# Changing a Minibinder for Aminoacyl Carrier Protein 2, One Mutant at a Time

The target is aminoacyl carrier protein 2 from Candidatus Venteria ishoeyi. Carrier proteins hold a chemical group while enzymes act on it.

Target sequence: MSFNQTEIQTQVNQILASFIQKATGWEGELDPETSLINGGLIDSLSLVNVVVALQQNFSIEIGIPEITLENFDTLNAIYQMIENKLGVGCAVCEFSFF

The binder is a 73-residue minibinder that lays two helices against the target.

Starting design: NDADDERNIRFLARIADDLANELERMEARGAAPNSAEYRYLLRMYILIERYIERLRRELAARRRRRRRFGDAQ

The predicted pose of the binder on its target:
């Protein structure tokens, strides 16, 4: 299975929106620069479950050293981490990881 | 660098603390040890704690090296 950048961002949005709605009841649009963790939209348990959901959805491994505010506090940061792990966005001549 | 490691330690320590509290709440509710959610959260807690300990050891070692060189006039 391969992913392009639009598919990655759409699926990340769906996953994050699901957890935020469950935790807060928020159903509004998420700005990609909105602070998720520092802004209080997701807590530690939600973050752990988000990590699992991302690993399963994209068939990737996210190690403990990668669980940082820099990687997870905004949708944009999450997109970049996933794109980097799948080889999208930095190697435009390369197909996504299977 | 030391500042990034300190920030990561604080972040992961908050996660570990929240996981420990949730595991205690699950035990108080009578969650079975073979619950998939309980085992998963426990595994995450253990891995995070081990990584924090590693970061703390690395940070302490770097600070010892700097103090020795920092004594030079």
């Amino acid at each position: 299975m391969s992913f392009n950048q639009t598919e990655i961002q759409t699926q990340v949005n769906q996953i994050l929106a699901s957890f935020i709605q469950k935790a807060t009841g928020w159903e509004g649009e998420l700005d990609p620069e909105t602070s998720l963790i520092n802004g209080g939209l997701i807590d530690s348990l939600s973050l752990v479950n988000v990590v699992v959901a991302l690993q399963q959805n994209f068939s990737i491994e996210i190690g403990i050293p990668e669980i940082t505010l820099e990687n997870f506090d905004t949708l944009n940061a999450i997109y970049q981490m996933i794109e980097n792990k799948l080889g999208v966005g930095c190697a435009v001549c390369e197909f996504s990881f299977f | 660098n030391d500042a990034d490691d300190e920030r990561n330690i604080r972040f992961l320590a908050r996660i570990a603390d929240d996981l420990a509290n949730e595991l205690e709440r699950m035990e108080a509710r009578g969650a079975a040890p073979n619950s998939a959610e309980y085992r998963y959260l426990l595994r995450m807690y253990i891995l995070i704690e081990r990584y924090i300990e590693r970061l703390r050891r690395e940070l302490a070692a770097r600070r010892r090296r700097r103090r020795r060189f920092g004594d030079a006039q």

On helix 1 of the binder, Phe11 sits among target Ile37, Leu47, Ile67, Thr68 and Leu69, while Leu12 packs against target Ile64 and Ile67. Further along, Ile15 and Asp18 meet target Ser44, with Asp18 also hydrogen-bonding to it. Leu19 covers target Val48, and Glu22 lies against target Leu45.

On helix 2, binder Tyr40 packs on target Val48 and Val52, and its side chain hydrogen-bonds to the backbone of Val48. Leu41 touches target Leu45, and Met44 touches Val48. Leu47, Ile48 and Tyr51 gather around target Ile64, with Tyr51 also reaching Pro65.

Every structure here is a computer prediction, and each verdict on binding comes from those models, not from an experiment. Each mutant is built from the current lead and replaces it only if its predicted affinity is higher.

## 1. Ile15 to Phe, Leu19 to Ile, Tyr51 to Phe

This mutant makes three changes, and together they are expected to reduce affinity greatly. Phe15 keeps the contact with target Ser44 and adds Leu47, Val48 and Ile67. Ile19 and Phe51 keep their predecessors' contacts. Binder Leu12, however, loses target Ile64 and Ile67, perhaps because the larger Phe15 disturbs its neighbor. The three changes cannot be separated, and the starting design remains the current lead.

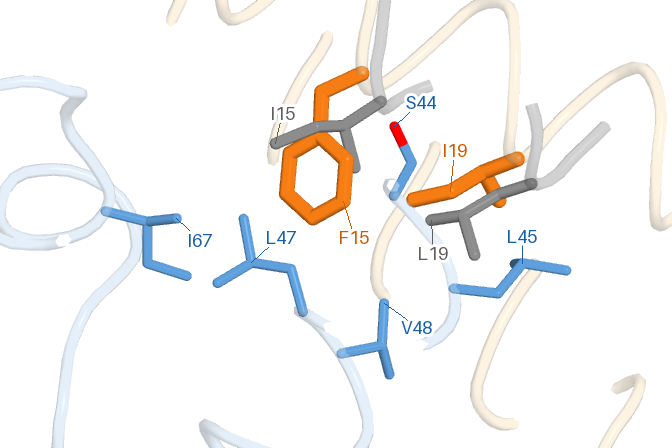
Ile15 to Phe and Leu19 to Ile, old side chains gray and new ones orange, with target Ser44, Leu45, Leu47, Val48 and Ile67 in blue. Each close-up shows one of several predicted models, with close polar atoms joined by dashes; some don't hold up in repeat predictions, and the text doesn't count them.

## 2. Phe11 to Tyr

Here a single hydroxyl is added to the ring, and the mutant is expected to bind far more weakly. Tyr11 still packs on target Ile37, Leu47, Thr68 and Leu69 but loses Ile67. Leu12 also gives up target Ile64 and Ile67, while Met44 gains Ile64. A likely reason is that the polar hydroxyl fits poorly in a largely greasy pocket. The current lead stays.

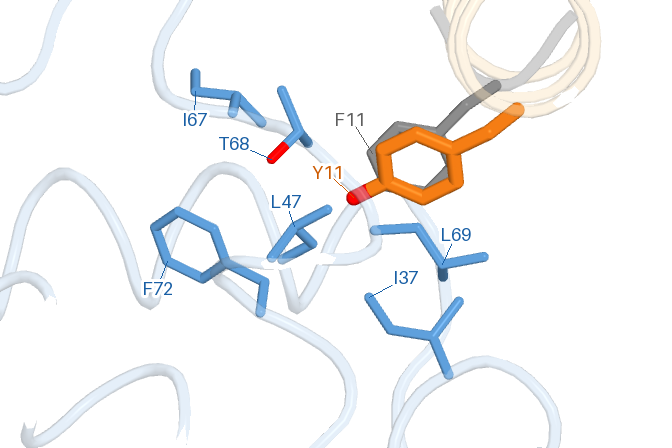
Phe11 to Tyr, with target Ile37, Leu47, Ile67, Thr68, Leu69 and Phe72.

## 3. Leu19 to Ile, Tyr40 to Leu, Ile48 to Tyr

Predicted affinity drops sharply in this triple mutant. In the current lead, Leu19 covers target Val48, Tyr40 packs on Val48 and Val52 and hydrogen-bonds to the Val48 backbone, and Ile48 meets Ile64. The model of the mutant is too uncertain to show which of these contacts survive, so no one change can be blamed. The lead is unchanged.

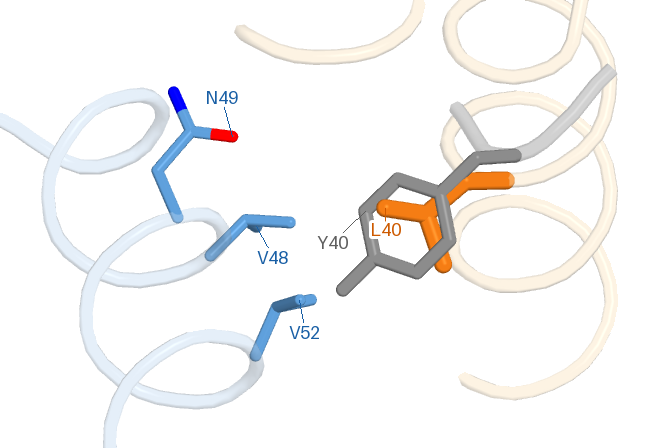
Tyr40 to Leu, with target Val48, Asn49 and Val52.

## 4. Leu47 to Ile

Swapping one greasy side chain for another of equal size is expected to reduce affinity, though less severely than the mutants so far. Ile47 still packs on target Ile64, just as Leu47 does. The listed contacts therefore do not explain the loss; the different branching of the side chain may matter. The current lead keeps Leu47.

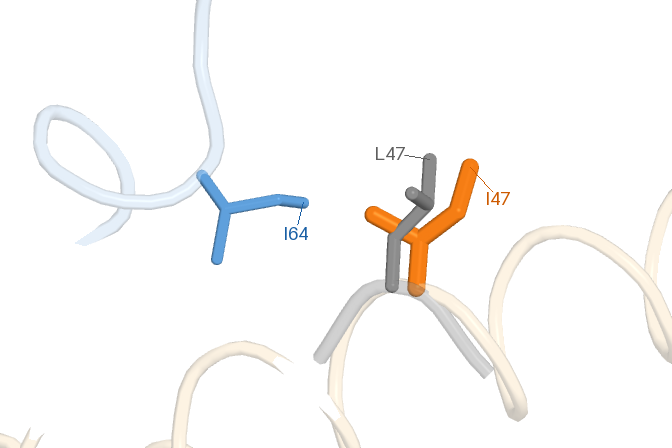
Leu47 to Ile, with target Ile64.

## 5. Leu19 to Glu

This change puts a negative charge where a greasy side chain was, and a large loss of affinity is predicted. Glu19 still lies against target Val48, but binder Leu12 no longer packs on target Ile67. The probable cost is a charged group placed against a nonpolar valine. Leu19 stays in the lead.

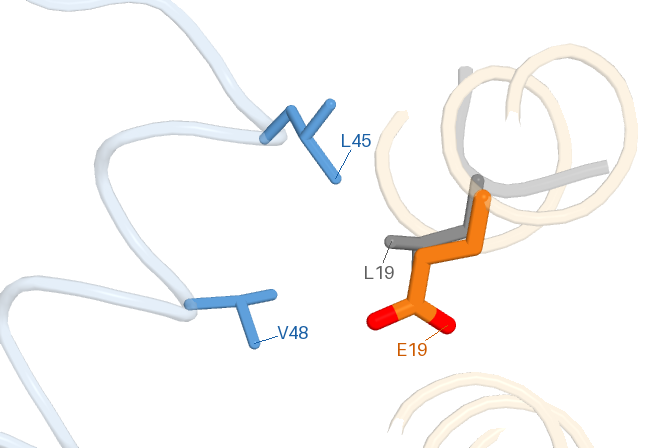
Leu19 to Glu, with target Leu45 and Val48.

## 6. Tyr51 to Met

Replacing the aromatic ring with a flexible chain is expected to reduce affinity by a wide margin. Tyr51 packs on target Ile64 and Pro65 in the current lead, but the mutant's placement is too unsure to compare contacts. Losing the broad, flat ring is a plausible cause. The lead stands.

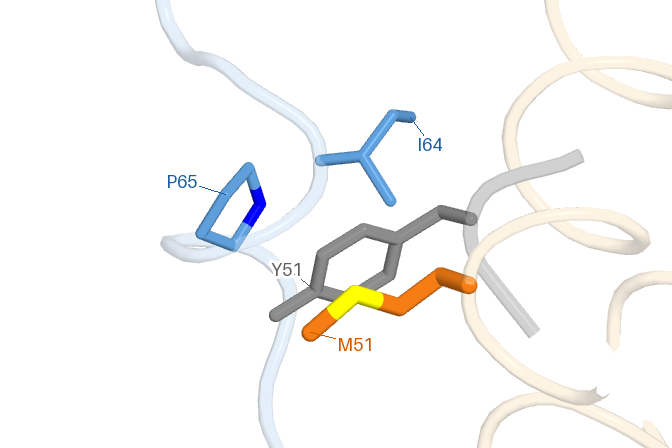
Tyr51 to Met, with target Ile64 and Pro65.

## 7. Leu19 to Pro

Proline in the middle of helix 1 is expected to reduce affinity greatly. Leu19 normally covers target Val48; for Pro19, the model gives no dependable arrangement. Proline disrupts helices, so the damage probably reaches beyond this one contact. The current lead is kept.

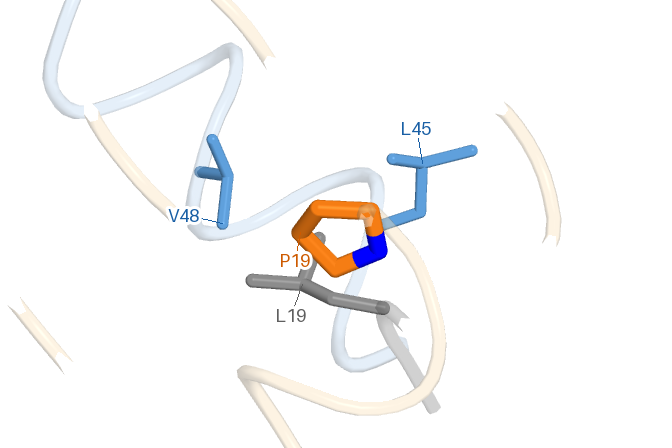
Leu19 to Pro, with target Leu45 and Val48.

## 8. Arg14 to Tyr

This mutant, too, is expected to lose affinity, by a plain but not drastic amount. Arg14 only grazes target Ser44, whereas Tyr14 packs on it properly. An added contact alongside a weaker prediction is a useful warning, and the contacts do not explain it. Arg14 remains.

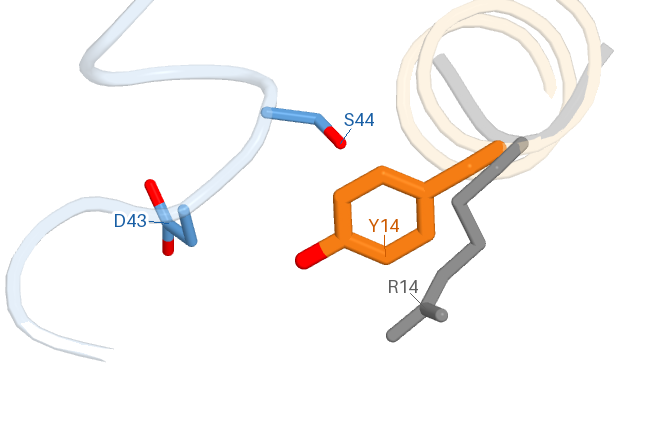
Arg14 to Tyr, with target Asp43 and Ser44.

## 9. Tyr40 to Ile

Exchanging this tyrosine for a smaller, greasy side chain is expected to enhance affinity. On paper the change looks costly: Tyr40's side-chain hydrogen bond to the target Val48 backbone disappears, as does its packing on Val48, and only a light touch on Val52 is left. The contacts do not explain the gain. This mutant becomes the current lead, so Ile40 is carried forward.

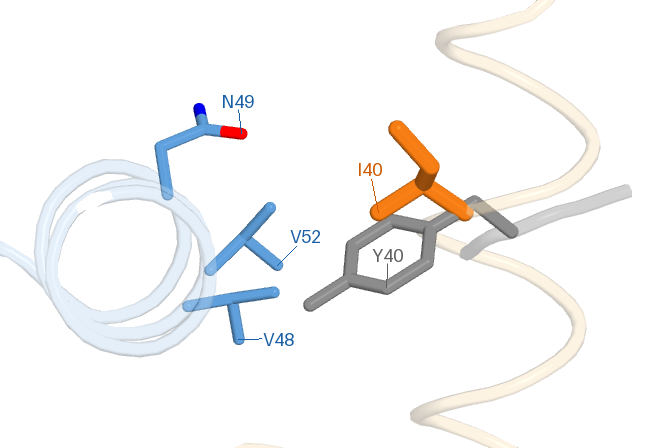
Tyr40 to Ile, with target Val48, Asn49 and Val52.

## 10. Asp4 to Arg, Phe11 to Leu, Glu37 to Gln

Built on the Ile40 lead, this triple mutant is expected to reduce affinity. Arg4, where Asp4 had no steady contact, forms a salt bridge with target Glu70, and binder Asn8 now packs on target Thr68. Gln37 comes lightly near Asn49. Leu11, though, keeps target Leu47, Thr68 and Leu69 while losing Ile37 and Ile67. The smaller, ringless side chain may fill the pocket less well, but the changes were made together. The lead does not move.

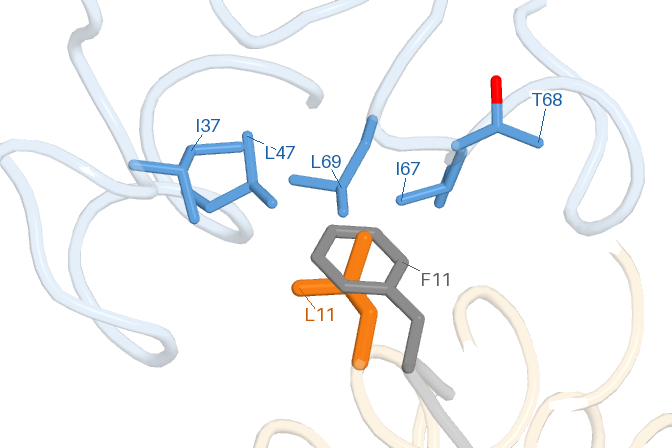
Phe11 to Leu, with target Ile37, Leu47, Ile67, Thr68 and Leu69.

## 11. Ile40 to Glu, Leu41 to Met, Tyr51 to Phe

The combination is expected to reduce affinity. Glu40 grazes target Val52 much as Ile40 does, Met41 loses Leu41's faint touches on Val48 and Asn49, and Phe51 keeps both Ile64 and Pro65. A charge beside a valine is one possible cost, but nothing here isolates it. Ile40, Leu41 and Tyr51 all stay.

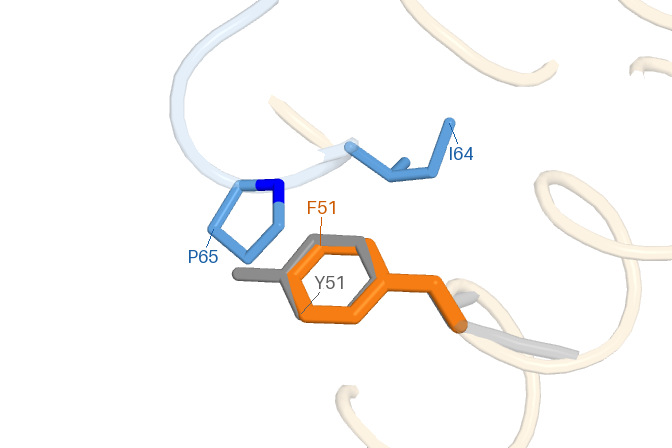
Tyr51 to Phe, with target Ile64 and Pro65.

## 12. Glu22 to Leu, Leu47 to Ile, Tyr51 to Val

Affinity is predicted to fall steeply. The current lead has Glu22 against target Leu45, Leu47 against Ile64, and Tyr51 against Ile64 and Pro65. The mutant's model is not reliable enough to read new contacts. Valine is much smaller than tyrosine, which may leave target Pro65 less covered, but the share of each change is unknown. The lead is retained.

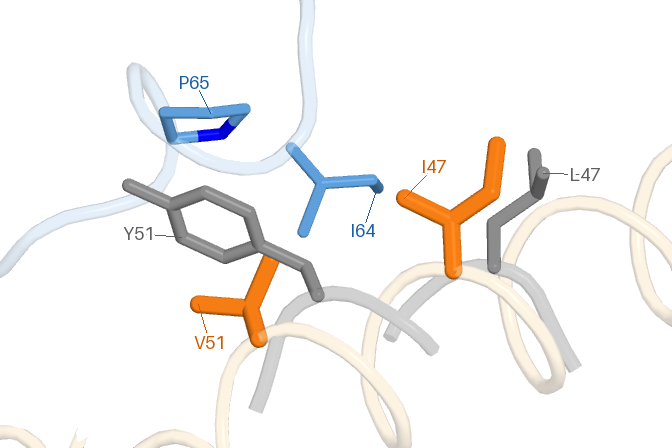
Tyr51 to Val and Leu47 to Ile, with target Ile64 and Pro65.

## 13. Ile15 to Leu, Leu47 to Gln, Tyr51 to Leu

Together, these changes are expected to reduce affinity strongly. They touch the binder's contacts with target Ser44, Ile64 and Pro65, and the model offers no trustworthy view of what replaces them. A polar glutamine facing target Ile64 is a reasonable suspect, though only as part of the set. The current lead holds.

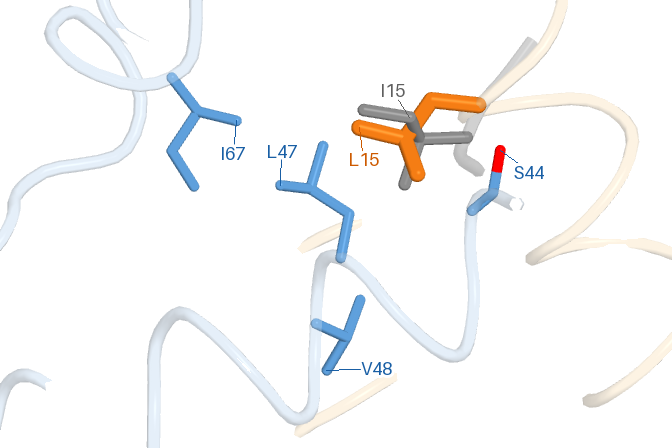
Ile15 to Leu, with target Ser44, Leu47, Val48 and Ile67.

## 14. Phe11 to Leu, Arg66 to His, Ala72 to Pro

This mutant is expected to bind much less tightly. Leu11 keeps target Leu47 and Thr68 but loses Ile37, Ile67 and Leu69. Positions 66 and 72 have no steady target contact before or after. Binder Asp4 also ends up near target Glu70, where two negative charges should repel. The reduced packing at position 11 may contribute, without being proven as the cause. The lead is unaltered.

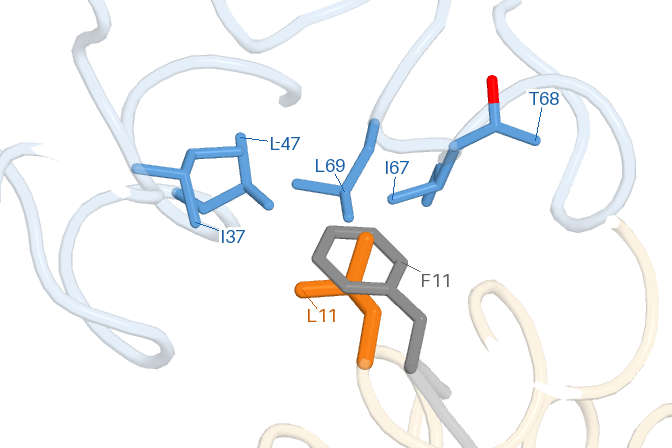
Phe11 to Leu, with target Ile37, Leu47, Ile67, Thr68 and Leu69.

## 15. Leu12 to Val, Leu19 to Phe, Tyr51 to Arg

A large drop in affinity is predicted. In the current lead, Leu12 packs on target Ile64 and Ile67, Leu19 on Val48, and Tyr51 on Ile64 and Pro65. How the new side chains sit cannot be judged from the model. A positive charge at position 51 would suit this nonpolar patch poorly, yet the other two changes may matter as much. The lead survives.

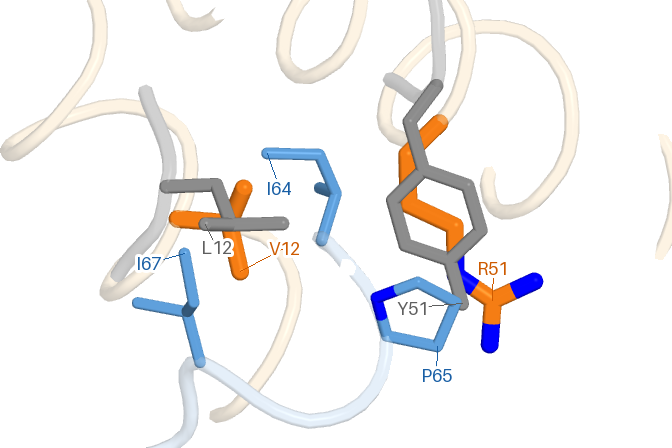
Tyr51 to Arg and Leu12 to Val, with target Ile64, Pro65 and Ile67.

## 16. Tyr51 to Gln

Made alone, this change is expected to reduce affinity greatly. Gln51 still packs on target Ile64 but loses Pro65, and binder Leu12 lets go of both Ile64 and Ile67. A polar, ringless side chain is probably a poor substitute on this greasy surface. Tyr51 remains in the current lead.

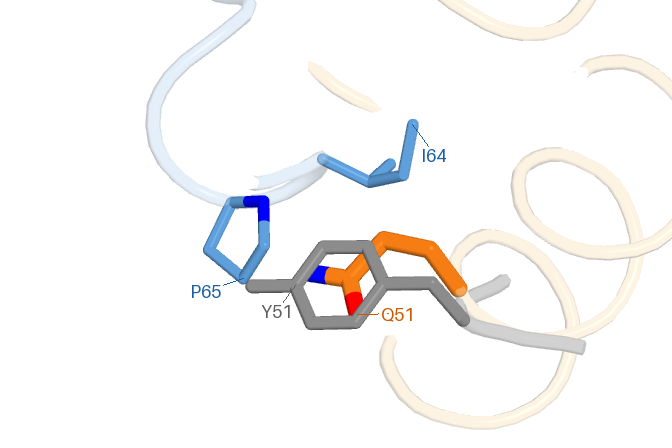
Tyr51 to Gln, with target Ile64 and Pro65.

## 17. Tyr45 to His

Predicted affinity is essentially unchanged. Neither Tyr45 nor His45 makes steady contact with the target, which probably accounts for the flat result. With no gain to justify a switch, the current lead keeps Tyr45.

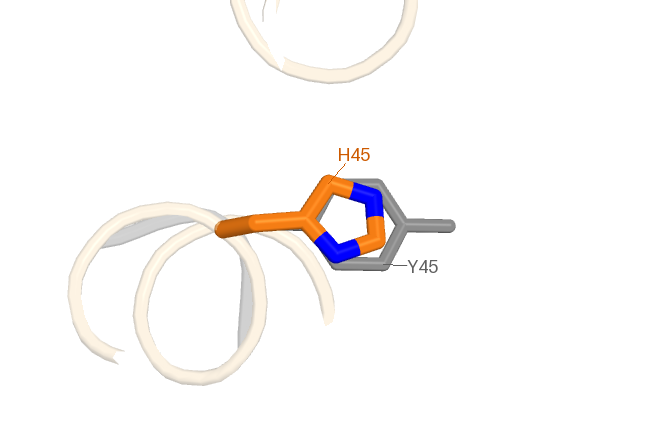
Tyr45 to His, with no target residue close enough to be drawn.

## 18. Asn8 to Phe, Phe11 to Val, Leu41 to Met

This trio is expected to reduce affinity severely. Asn8 only brushes target Thr68 in the current lead, Leu41 does little more at Val48 and Asn49, and Phe11 fills its five-residue pocket. The mutant's contacts cannot be read with confidence. Valine is far smaller than phenylalanine, so a poorly filled pocket is plausible, but not isolated. The lead remains.

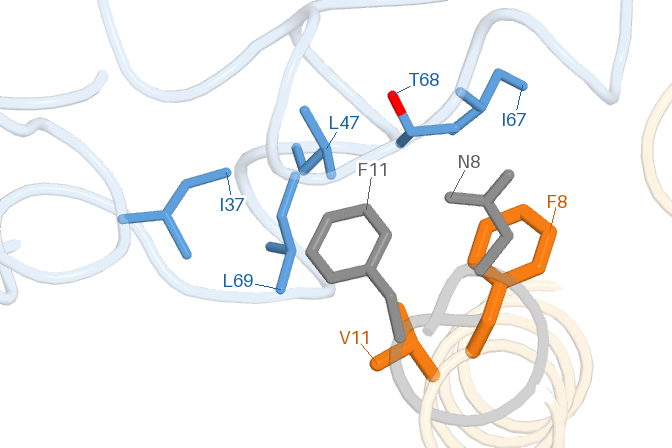
Phe11 to Val and Asn8 to Phe, with target Ile37, Leu47, Ile67, Thr68 and Leu69.

## 19. Asp4 to Arg, Asp17 to Ser, Leu55 to Ala

These three changes together are expected to enhance affinity. Arg4 forms a salt bridge with target Glu70, where Asp4 had no steady contact, and binder Asn8 now packs on target Thr68. Positions 17 and 55 do not steadily touch the target before or after. The attraction between opposite charges is a likely contributor, though the gain belongs to the set. This mutant becomes the current lead, carrying all three changes plus Ile40.

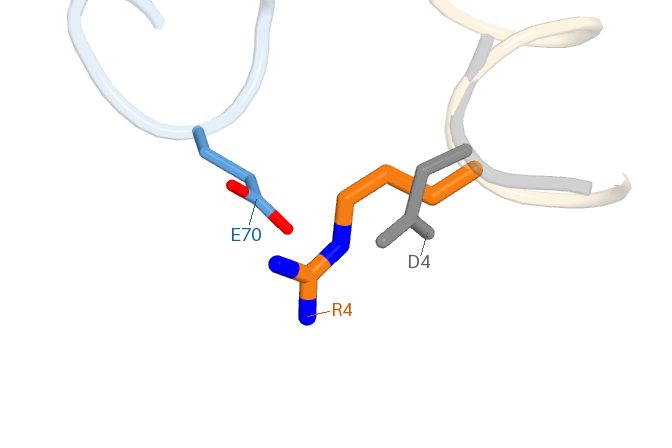
Asp4 to Arg, with target Glu70.

## The final design

The last mutant is the best overall, with a confidently modelled interface and a higher predicted affinity than the starting design. It differs from the start by Arg4, Ser17, Ile40 and Ala55.

Final design: NDARDERNIRFLARIASDLANELERMEARGAAPNSAEYRILLRMYILIERYIERARRELAARRRRRRRFGDAQ

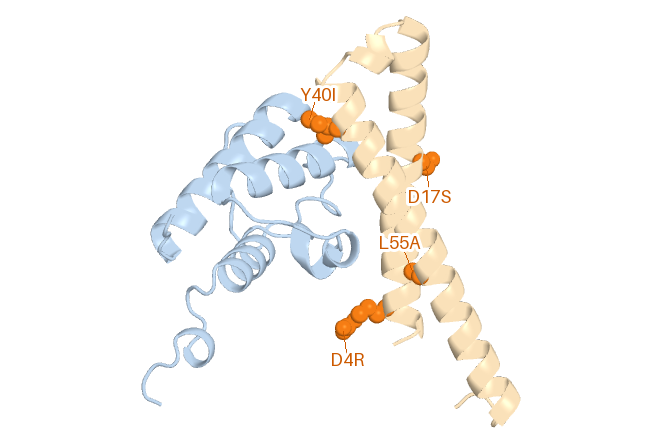
The whole final complex, target pale blue and binder pale orange, with the side chains that differ from the start as orange spheres.

## What this target wants from a binder

The predictions favor a greasy core on both helices. At position 11 they favor Phe, which fills the pocket formed by target Ile37, Leu47, Ile67, Thr68 and Leu69. Tyr is costly there by itself, and Leu and Val appear only in weaker combinations. Position 51 favors Tyr against target Ile64 and Pro65. Met and Gln each fail alone in the predictions, while Phe was tried only alongside other changes, so the worth of the hydroxyl is unsettled.

Position 19 wants Leu over target Val48; a charge or a proline there is best avoided. Position 47 prefers Leu to Ile against target Ile64. Leu12, Ile15, Glu22 and Ile48 are worth keeping, but with less certainty, since they changed only in groups.

Around the edge, Ile is favored over Tyr at position 40, despite the lost hydrogen bond, and Arg over Tyr at position 14, despite the gained contact. Contact counting alone is therefore a poor guide. A positive side chain at position 4 can pair with target Glu70, but it appears in one weaker and one stronger combination, so its own value is still open. Asp18, bonded to target Ser44, and Met44, against target Val48, were never changed, and the predictions give no reason to disturb them.